# Reshaping a nanobody against a phage tail protein

Our target is a phage tail protein from Entomomonas moraniae: MVAIEGILPYPIKYEGKLFKPPPDTPWIEIKHIPTTTEPLQTVEKLGGILQIDINHPLDTSAPKLLEDADKVKARLRPHVRFEYNGQSFTVRKVDYSQILIKDNYNVIHLSIYYKATINF

Our starting nanobody, numbered sequentially along its chain, is: QVQLVESGGGLAQAGGSLRLSCAASGRTDSIKVTAWFRQPPGKEREFVAAGIFRYGYTYYADSVKGRFTISRDNAKNTVYLQMNSLKPEDTAVYYCAASLGYNPFYPEDLDYWGQGTQVTVSS

This is the structural model for those sequences.
């Protein structure tokens, strides 16, 4: 099982928690976007998107930021189980954006599409 | 379990220097971050500096940037805080802390704490 917080060695901004981004080192933002529940005969399954934004200082080269994104995608292959916030999820796919500039950082947005198994 | 012991605190004059040490013992191989916090009189604990030394990342509070330097002696499992150009507002109990994750900035992010060492800077 993969721990999301351990894939890259950078501080993480979580939703709703105070965080001051470091100006000169990389950092990560994680957002959790649950989607609709699909009914099943025995269990409701929750799906969703875990969005991971990898932020690098503006003076960082594009290959370095892409290397970090590739590392995350390589750890979160389809059908891999991962843990986040005490819950277990299964990866369906991972997509990521081109490099964007936002708030004085180079940013890649990764979308981790998942399903969660609710155990009763 | 991890134990952290601070040393090197004391009295300094404004403009002077002190060097704090944090010795780590126990199961230290899982520590990812070592940090320094301080608690000024009548105030809450606040972040001072941190290191993710395996990867060469260091972090500093704005109030100490350029004056304080965090470093590590890999052979001794000891982290240092070199405090230069001390000011009376640096007076506080200084705590060493360690985390099993990579977030060092808030007390709730740290998993292990030392007992603290007093630093007093006179004008």
């Amino acid at each position: 099982m993969v721990a999301i917080e351990g894939i890259l060695p950078y501080p993480i901004k979580y939703e709703g928690k105070l965080f001051k981004p470091p100006p000169d080192t990389p950092w990560i933002e994680i957002k959790h976007i649950p989607t609709t529940t699909e009914p099943l005969q025995t269990v409701e399954k929750l799906g969703g998107i875990l969005q991971i934004d990898i932020n690098h200082p503006l003076d960082t080269s594009a290959p370095k930021l892409l290397e970090d994104a590739d590392k995350v995608k390589a750890r979160l292959r389809p059908h891999v189980r991962f843990e986040y916030n005490g819950q277990s999820f299964t990866v369906r796919k991972v997509d990521y954006s081109q490099i964007l500039i936002k708030d004085n950082y180079n940013v890649i947005h990764l979308s981790i599409y998942y399903k969660a198994t609710i155990n009763f | 379990q991890v134990q952290l012991v601070e040393s090197g605190g004391g009295l300094a004059q404004a403009g002077g220097s002190l060097r704090l040490s944090c010795a780590a013992s126990g199961r230290t191989d899982s520590i990812k971050v070592t940090a320094w916090f301080r608690q000024p009189p009548g105030k809450e604990r606040e972040f001072v500096a941190a290191g993710i030394f395996r990867y060469g990342y260091t972090y500093y509070a704005d109030s100490v940037k350029g004056r304080f330097t965090i470093s590590r002696d890999n052979a001794k499992n000891t982290v240092y805080l070199q405090m230069n150009s001390l000011k009376p507002e640096d007076t506080a109990v200084y705590y060493c802390a360690a985390s099993l994750g990579y977030n060092p900035f808030y007390p709730e992010d740290l998993d292990y704490w030392g007992q603290g060492t007093q630093v007093t800077v006179s004008s």

Every structure and binding change you will meet is a computational prediction, not a measurement.

## Tyr55 to Arg, Tyr59 to Trp, Tyr102 to Ser

With these substitutions in CDR2 and CDR3, the mutant ranks far worse. In the parent sequence, all three tyrosines lie against a proline-rich target loop: Tyr55 on Pro9, Tyr59 on Pro11, Pro22 and Thr25, and Tyr102 on Leu8, Pro9 and Tyr10. The mutant has no reliable placement, and we cannot single out a cause.

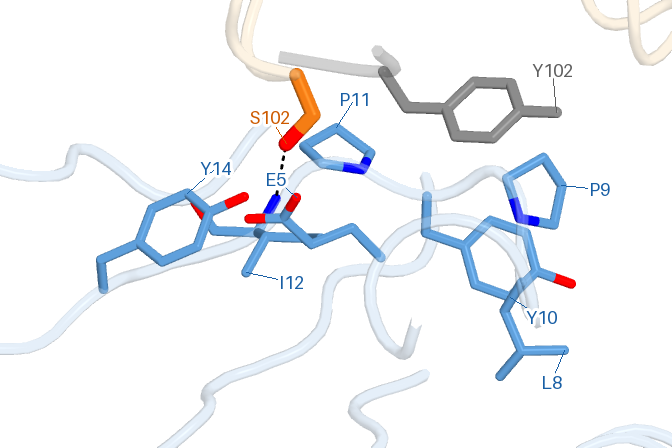
Tyr102 to Ser near target Leu8, Pro9 and Tyr10, with the old side chain gray, the new one orange and the target blue. Throughout, dashed lines are the polar contacts of just the one model drawn; some don't hold up in repeat predictions, and the text doesn't count them.

## Asp29 to Ser, Tyr55 to Asp, Pro104 to Trp

This mutant, altered in every CDR, ranks better and becomes the parent sequence. Pro104 only grazes target Pro11, whereas tryptophan covers Pro11, Pro22 and Thr25. Aromatic faces stack well on proline rings, so this plausibly helps, though it is not isolated here.

Position 29 makes no lasting contact either way, and Asp55 still touches target Pro9. As the nanobody shifts, its Phe105 gains target Pro22.

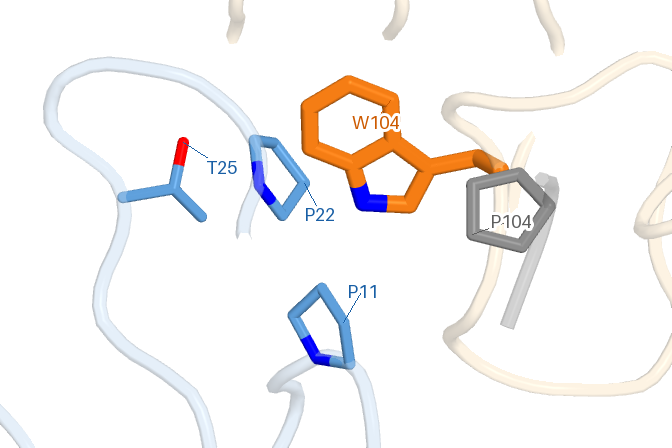
Pro104 to Trp beside target Pro11, Pro22 and Thr25.

## Tyr102 to Arg, Asn103 to His, Tyr106 to Phe

Computed binding drops sharply with these CDR3 substitutions. In the parent sequence, Tyr102 rests on target Pro9 and Tyr10, while Asn103 and Tyr106 hydrogen-bond to the target backbone at Ile12 and Lys20, respectively. Disturbing any of these could explain why the mutant finds no convincing fit.

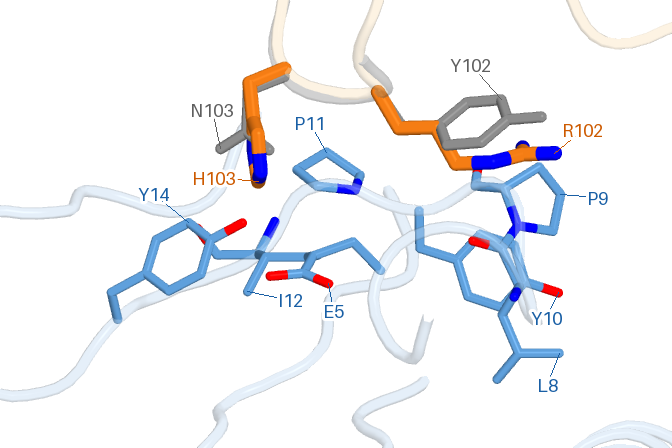
Tyr102 to Arg and Asn103 to His, overlaid on the parent pose near target Pro9 through Ile12.

## Tyr102 to Ile

On its own, this substitution ranks far worse. The nanobody moves, and isoleucine meets target Ile12 where tyrosine had Pro9 and Tyr10. Being hydrophobic is apparently not enough: a branched side chain probably cannot replace the broad, flat ring.

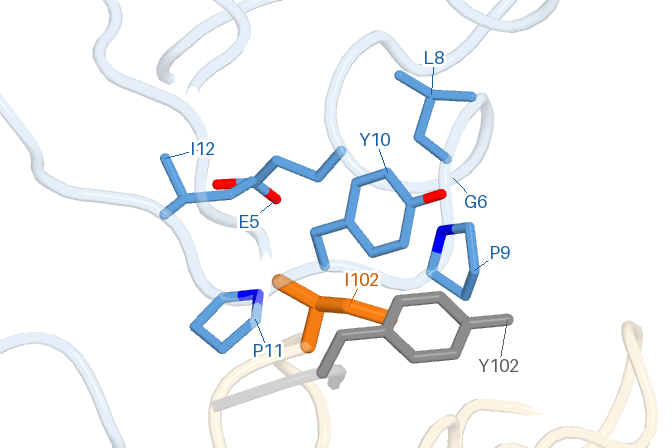
Tyr102 to Ile near target Pro9, Tyr10 and Ile12.

## Asn103 to Tyr

One residue along, computed binding falls steeply for this mutant, which has no dependable pose. Asparagine touches target Pro11 and hydrogen-bonds to the backbone of Ile12. A bulky, rigid ring may not fit so close to the target's main chain.

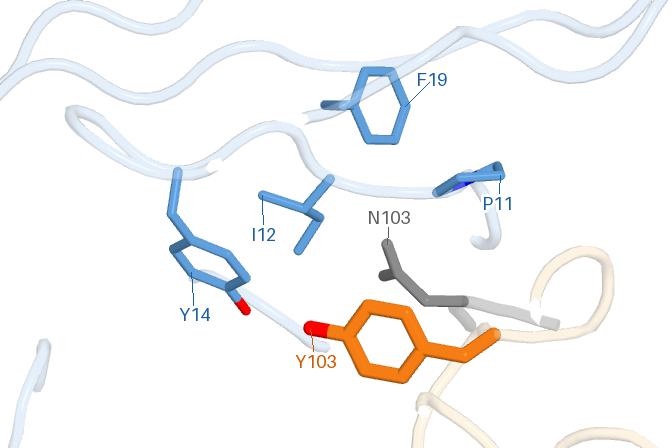
Asn103 to Tyr, overlaid on the parent pose near target Pro11 and Ile12.

## Asn103 to Met

Methionine at the same position ranks better, giving us a new parent sequence. It gives up the hydrogen bond to target Ile12 and nestles against Tyr14, Lys17 and Phe19. Its flexible, nonpolar chain presumably reaches a fit that tyrosine cannot. The nanobody also shifts, bringing its Lys32 into a salt bridge with target Glu5.

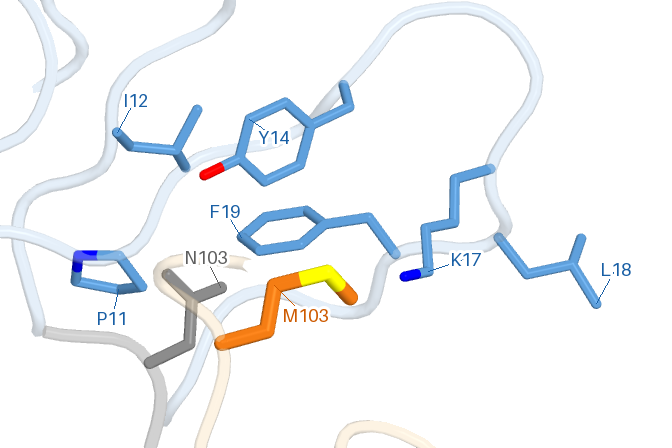
Asn103 to Met among target Ile12, Tyr14, Lys17 and Phe19.

## Tyr59 to Leu, Tyr102 to Met, Asp111 to Leu

Together, these substitutions send computed binding far down. In the current pose, Tyr59 hydrogen-bonds to the backbone of target Pro9, Tyr102 lies against Glu5, Gly6 and Ile12, and CDR3's Asp111 pairs with Lys17. The mutant sheds two rings and a charge, and cannot be placed with confidence. Any of those losses might matter.

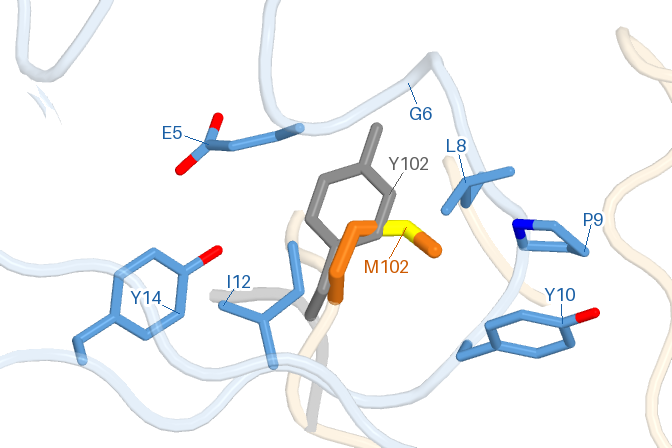
Tyr102 to Met near target Glu5, Gly6 and Ile12.

## Phe53 to Leu, Met103 to Asn, Tyr106 to Glu

Here the mutant ranks about level, and we keep the parent sequence. Position 53, in CDR2, has no stable contact before or after. Asn103 recovers its hydrogen bond to target Ile12, while Glu106 exchanges tyrosine's packing on target Lys20, Pro21 and Pro22 for a salt bridge to Lys20. The pose moves and the bridge to target Glu5 goes, so gains and losses may cancel.

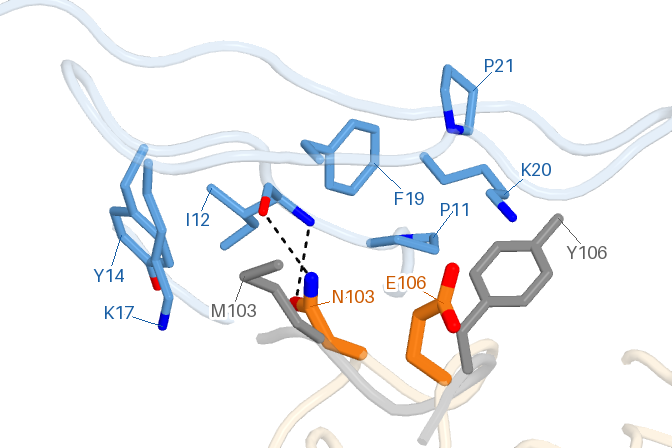
Met103 to Asn and Tyr106 to Glu near target Ile12, Phe19 and Lys20.

## Arg54 to Asn, Tyr106 to Asn, Asp111 to Tyr

This combination ranks far below the parent sequence. There, CDR2's Arg54 hydrogen-bonds to the backbone of target Glu5, Tyr106 covers Lys20 through Pro22, and Asp111 pairs with Lys17. Shorter side chains and a lost charge could undo those contacts, but the mutant's pose is too uncertain to tell.

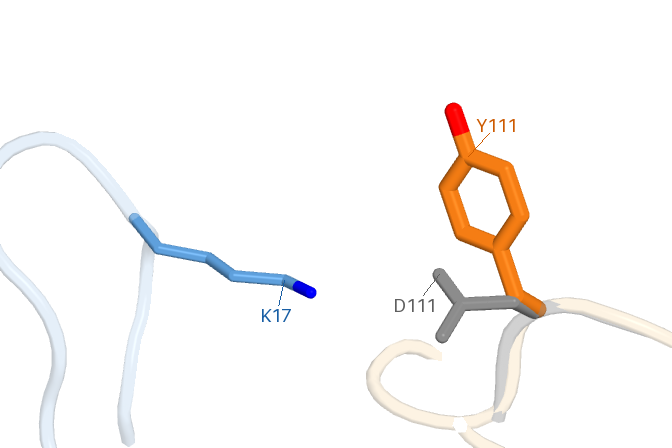
Asp111 to Tyr, overlaid on the parent pose beside target Lys17.

## Arg54 to Lys, Gly101 to Asn, Tyr106 to Phe

Computed binding goes down heavily, and no trustworthy pose emerges. Lysine keeps the charge at 54 but may miss the backbone of target Glu5. Phenylalanine keeps the ring at 106 but lacks the hydroxyl that probably bonds to the backbone of target Pro21. Gly101 only brushes target Tyr14, yet a side chain there could strain CDR3. We cannot separate these possibilities.

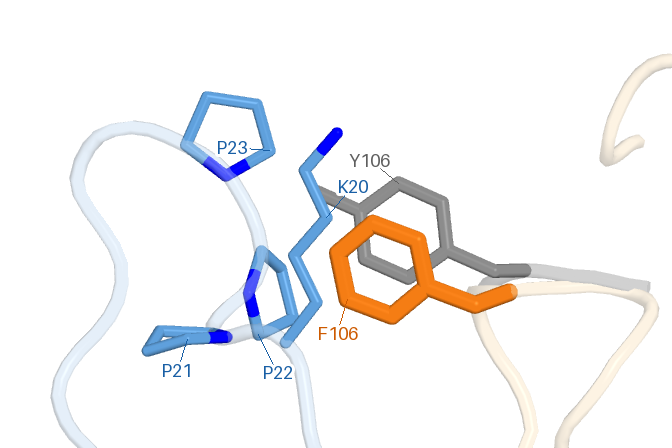
Tyr106 to Phe, overlaid on the parent pose near target Lys20 through Pro23.

## Ile52 to Asn, Met103 to Asn, Tyr106 to Ile

Computed binding goes up, and this mutant takes over as the parent sequence. Asn103 again hydrogen-bonds to target Ile12, and Ile106 settles against target Leu18 and Lys20, whose long stem offers nonpolar surface. Position 52, in CDR2, goes from no regular contact to skimming target Pro9.

In the shifted pose, Tyr102 regains target Pro9 and Tyr10. Since Asn103 also appears in the mutant that ranks level, Ile106 is a tempting explanation, but the CDR2 substitutions differ too.

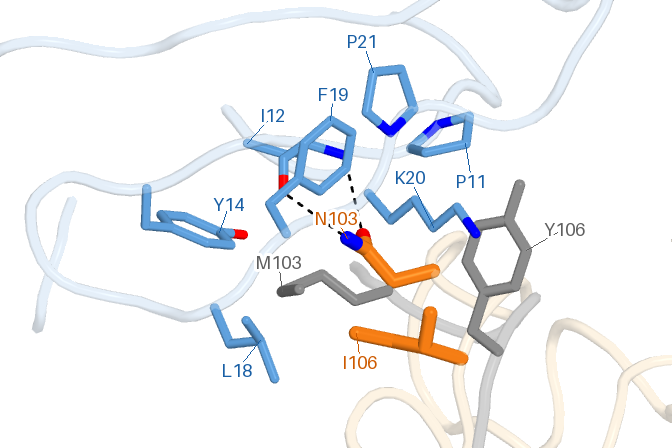
Met103 to Asn and Tyr106 to Ile near target Ile12, Leu18 and Lys20.

## Asp55 to Phe, Trp104 to Tyr, Phe105 to Ile

The mutant carrying these substitutions ranks much worse. Phe55 does sit more fully on target Pro9, but Tyr104 meets Pro11 where tryptophan had Pro22. Phe105 spans target Lys20 through Pro23, while isoleucine hardly reaches Lys20. The lost CDR3 packing likely outweighs the gain in CDR2.

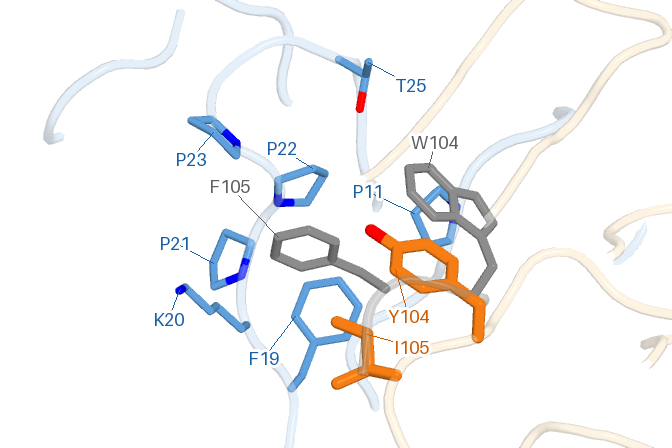
Trp104 to Tyr and Phe105 to Ile near target Pro11 and Lys20 through Pro23.

## Ile106 to Gly

This single substitution takes computed binding far down and leaves the pose unresolved. Glycine has no side chain to lay against target Leu18 and Lys20, and it may also loosen CDR3.

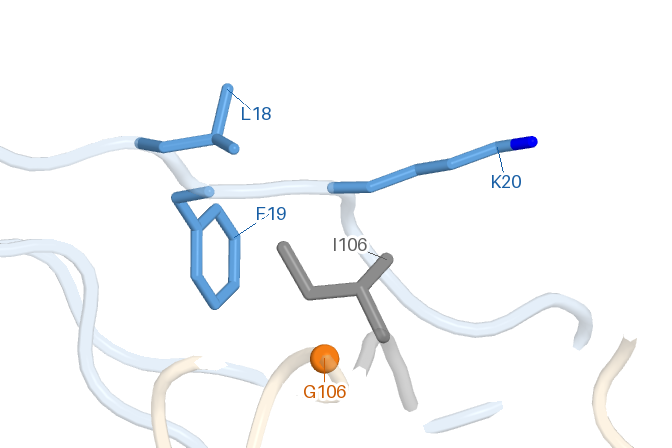
Ile106 to Gly, overlaid on the parent pose near target Leu18 and Lys20.

## Tyr59 to Arg, Asn103 to Ser, Phe105 to Pro

Against the parent sequence, this mutant ranks far worse, with no credible placement. Tyr59 makes only glancing contact with target Thr25, so suspicion falls on CDR3. Serine may be too short to reach the backbone of target Ile12, and proline removes the aromatic face on Lys20 through Pro23 while constraining the loop.

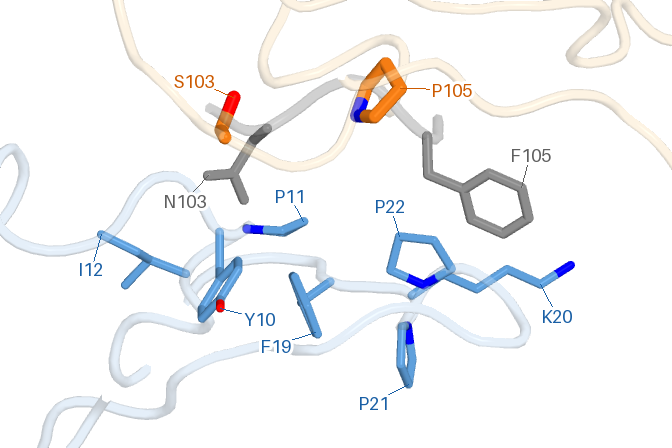
Asn103 to Ser and Phe105 to Pro, overlaid on the parent pose near target Ile12 and Lys20 through Pro22.

## Trp104 to Pro

Restoring the original proline lowers computed binding greatly. Tryptophan rests on target Pro22, whereas proline keeps no consistent contact. The nanobody shifts, and its Phe105 loses target Lys20, Pro21 and Pro22. With the substitution now isolated, we can infer that tryptophan both supplies packing and helps position its neighbor.

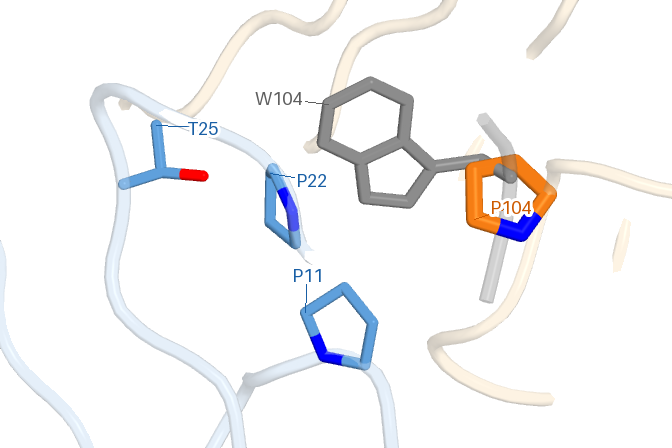
Trp104 to Pro beside target Pro11, Pro22 and Thr25.

## The resulting nanobody

Our best design carries Asp29 to Ser, Ile52 to Asn, Tyr55 to Asp, Pro104 to Trp and Tyr106 to Ile. It ranks far better than the start, with a confidently predicted interface.

Its sequence is: QVQLVESGGGLAQAGGSLRLSCAASGRTSSIKVTAWFRQPPGKEREFVAAGNFRDGYTYYADSVKGRFTISRDNAKNTVYLQMNSLKPEDTAVYYCAASLGYNWFIPEDLDYWGQGTQVTVSS

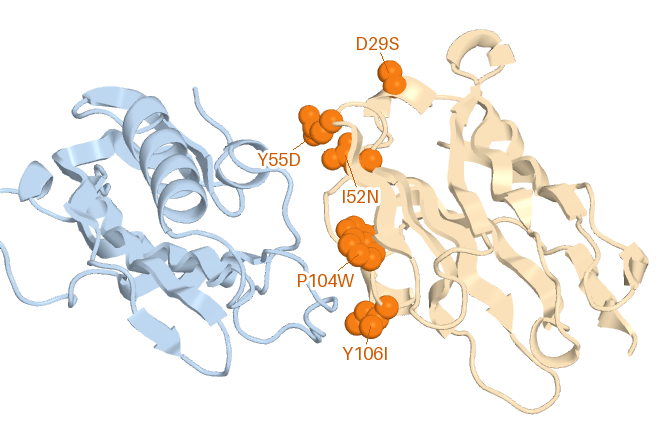
The whole final complex, with the target pale blue, the nanobody pale orange and the side chains that differ from the start as orange spheres.

## What this target wants

So what should you take away? The predictions favor a CDR3 that lays aromatic rings on the target's proline-rich loop: Tyr102 on Pro9 and Tyr10, Trp104 on Pro22, and Phe105 along Lys20 through Pro23.

At binder position 103, they favor asparagine bonding to the backbone of target Ile12, or methionine in a different pose. Position 106 accepts varied chemistry, but the best design puts nonpolar isoleucine against target Leu18 and Lys20, with the binder's Glu108 also touching Leu18.

The clearest things to avoid, each predicted to be costly on its own, are isoleucine at 102, tyrosine at 103, proline at 104 and glycine at 106.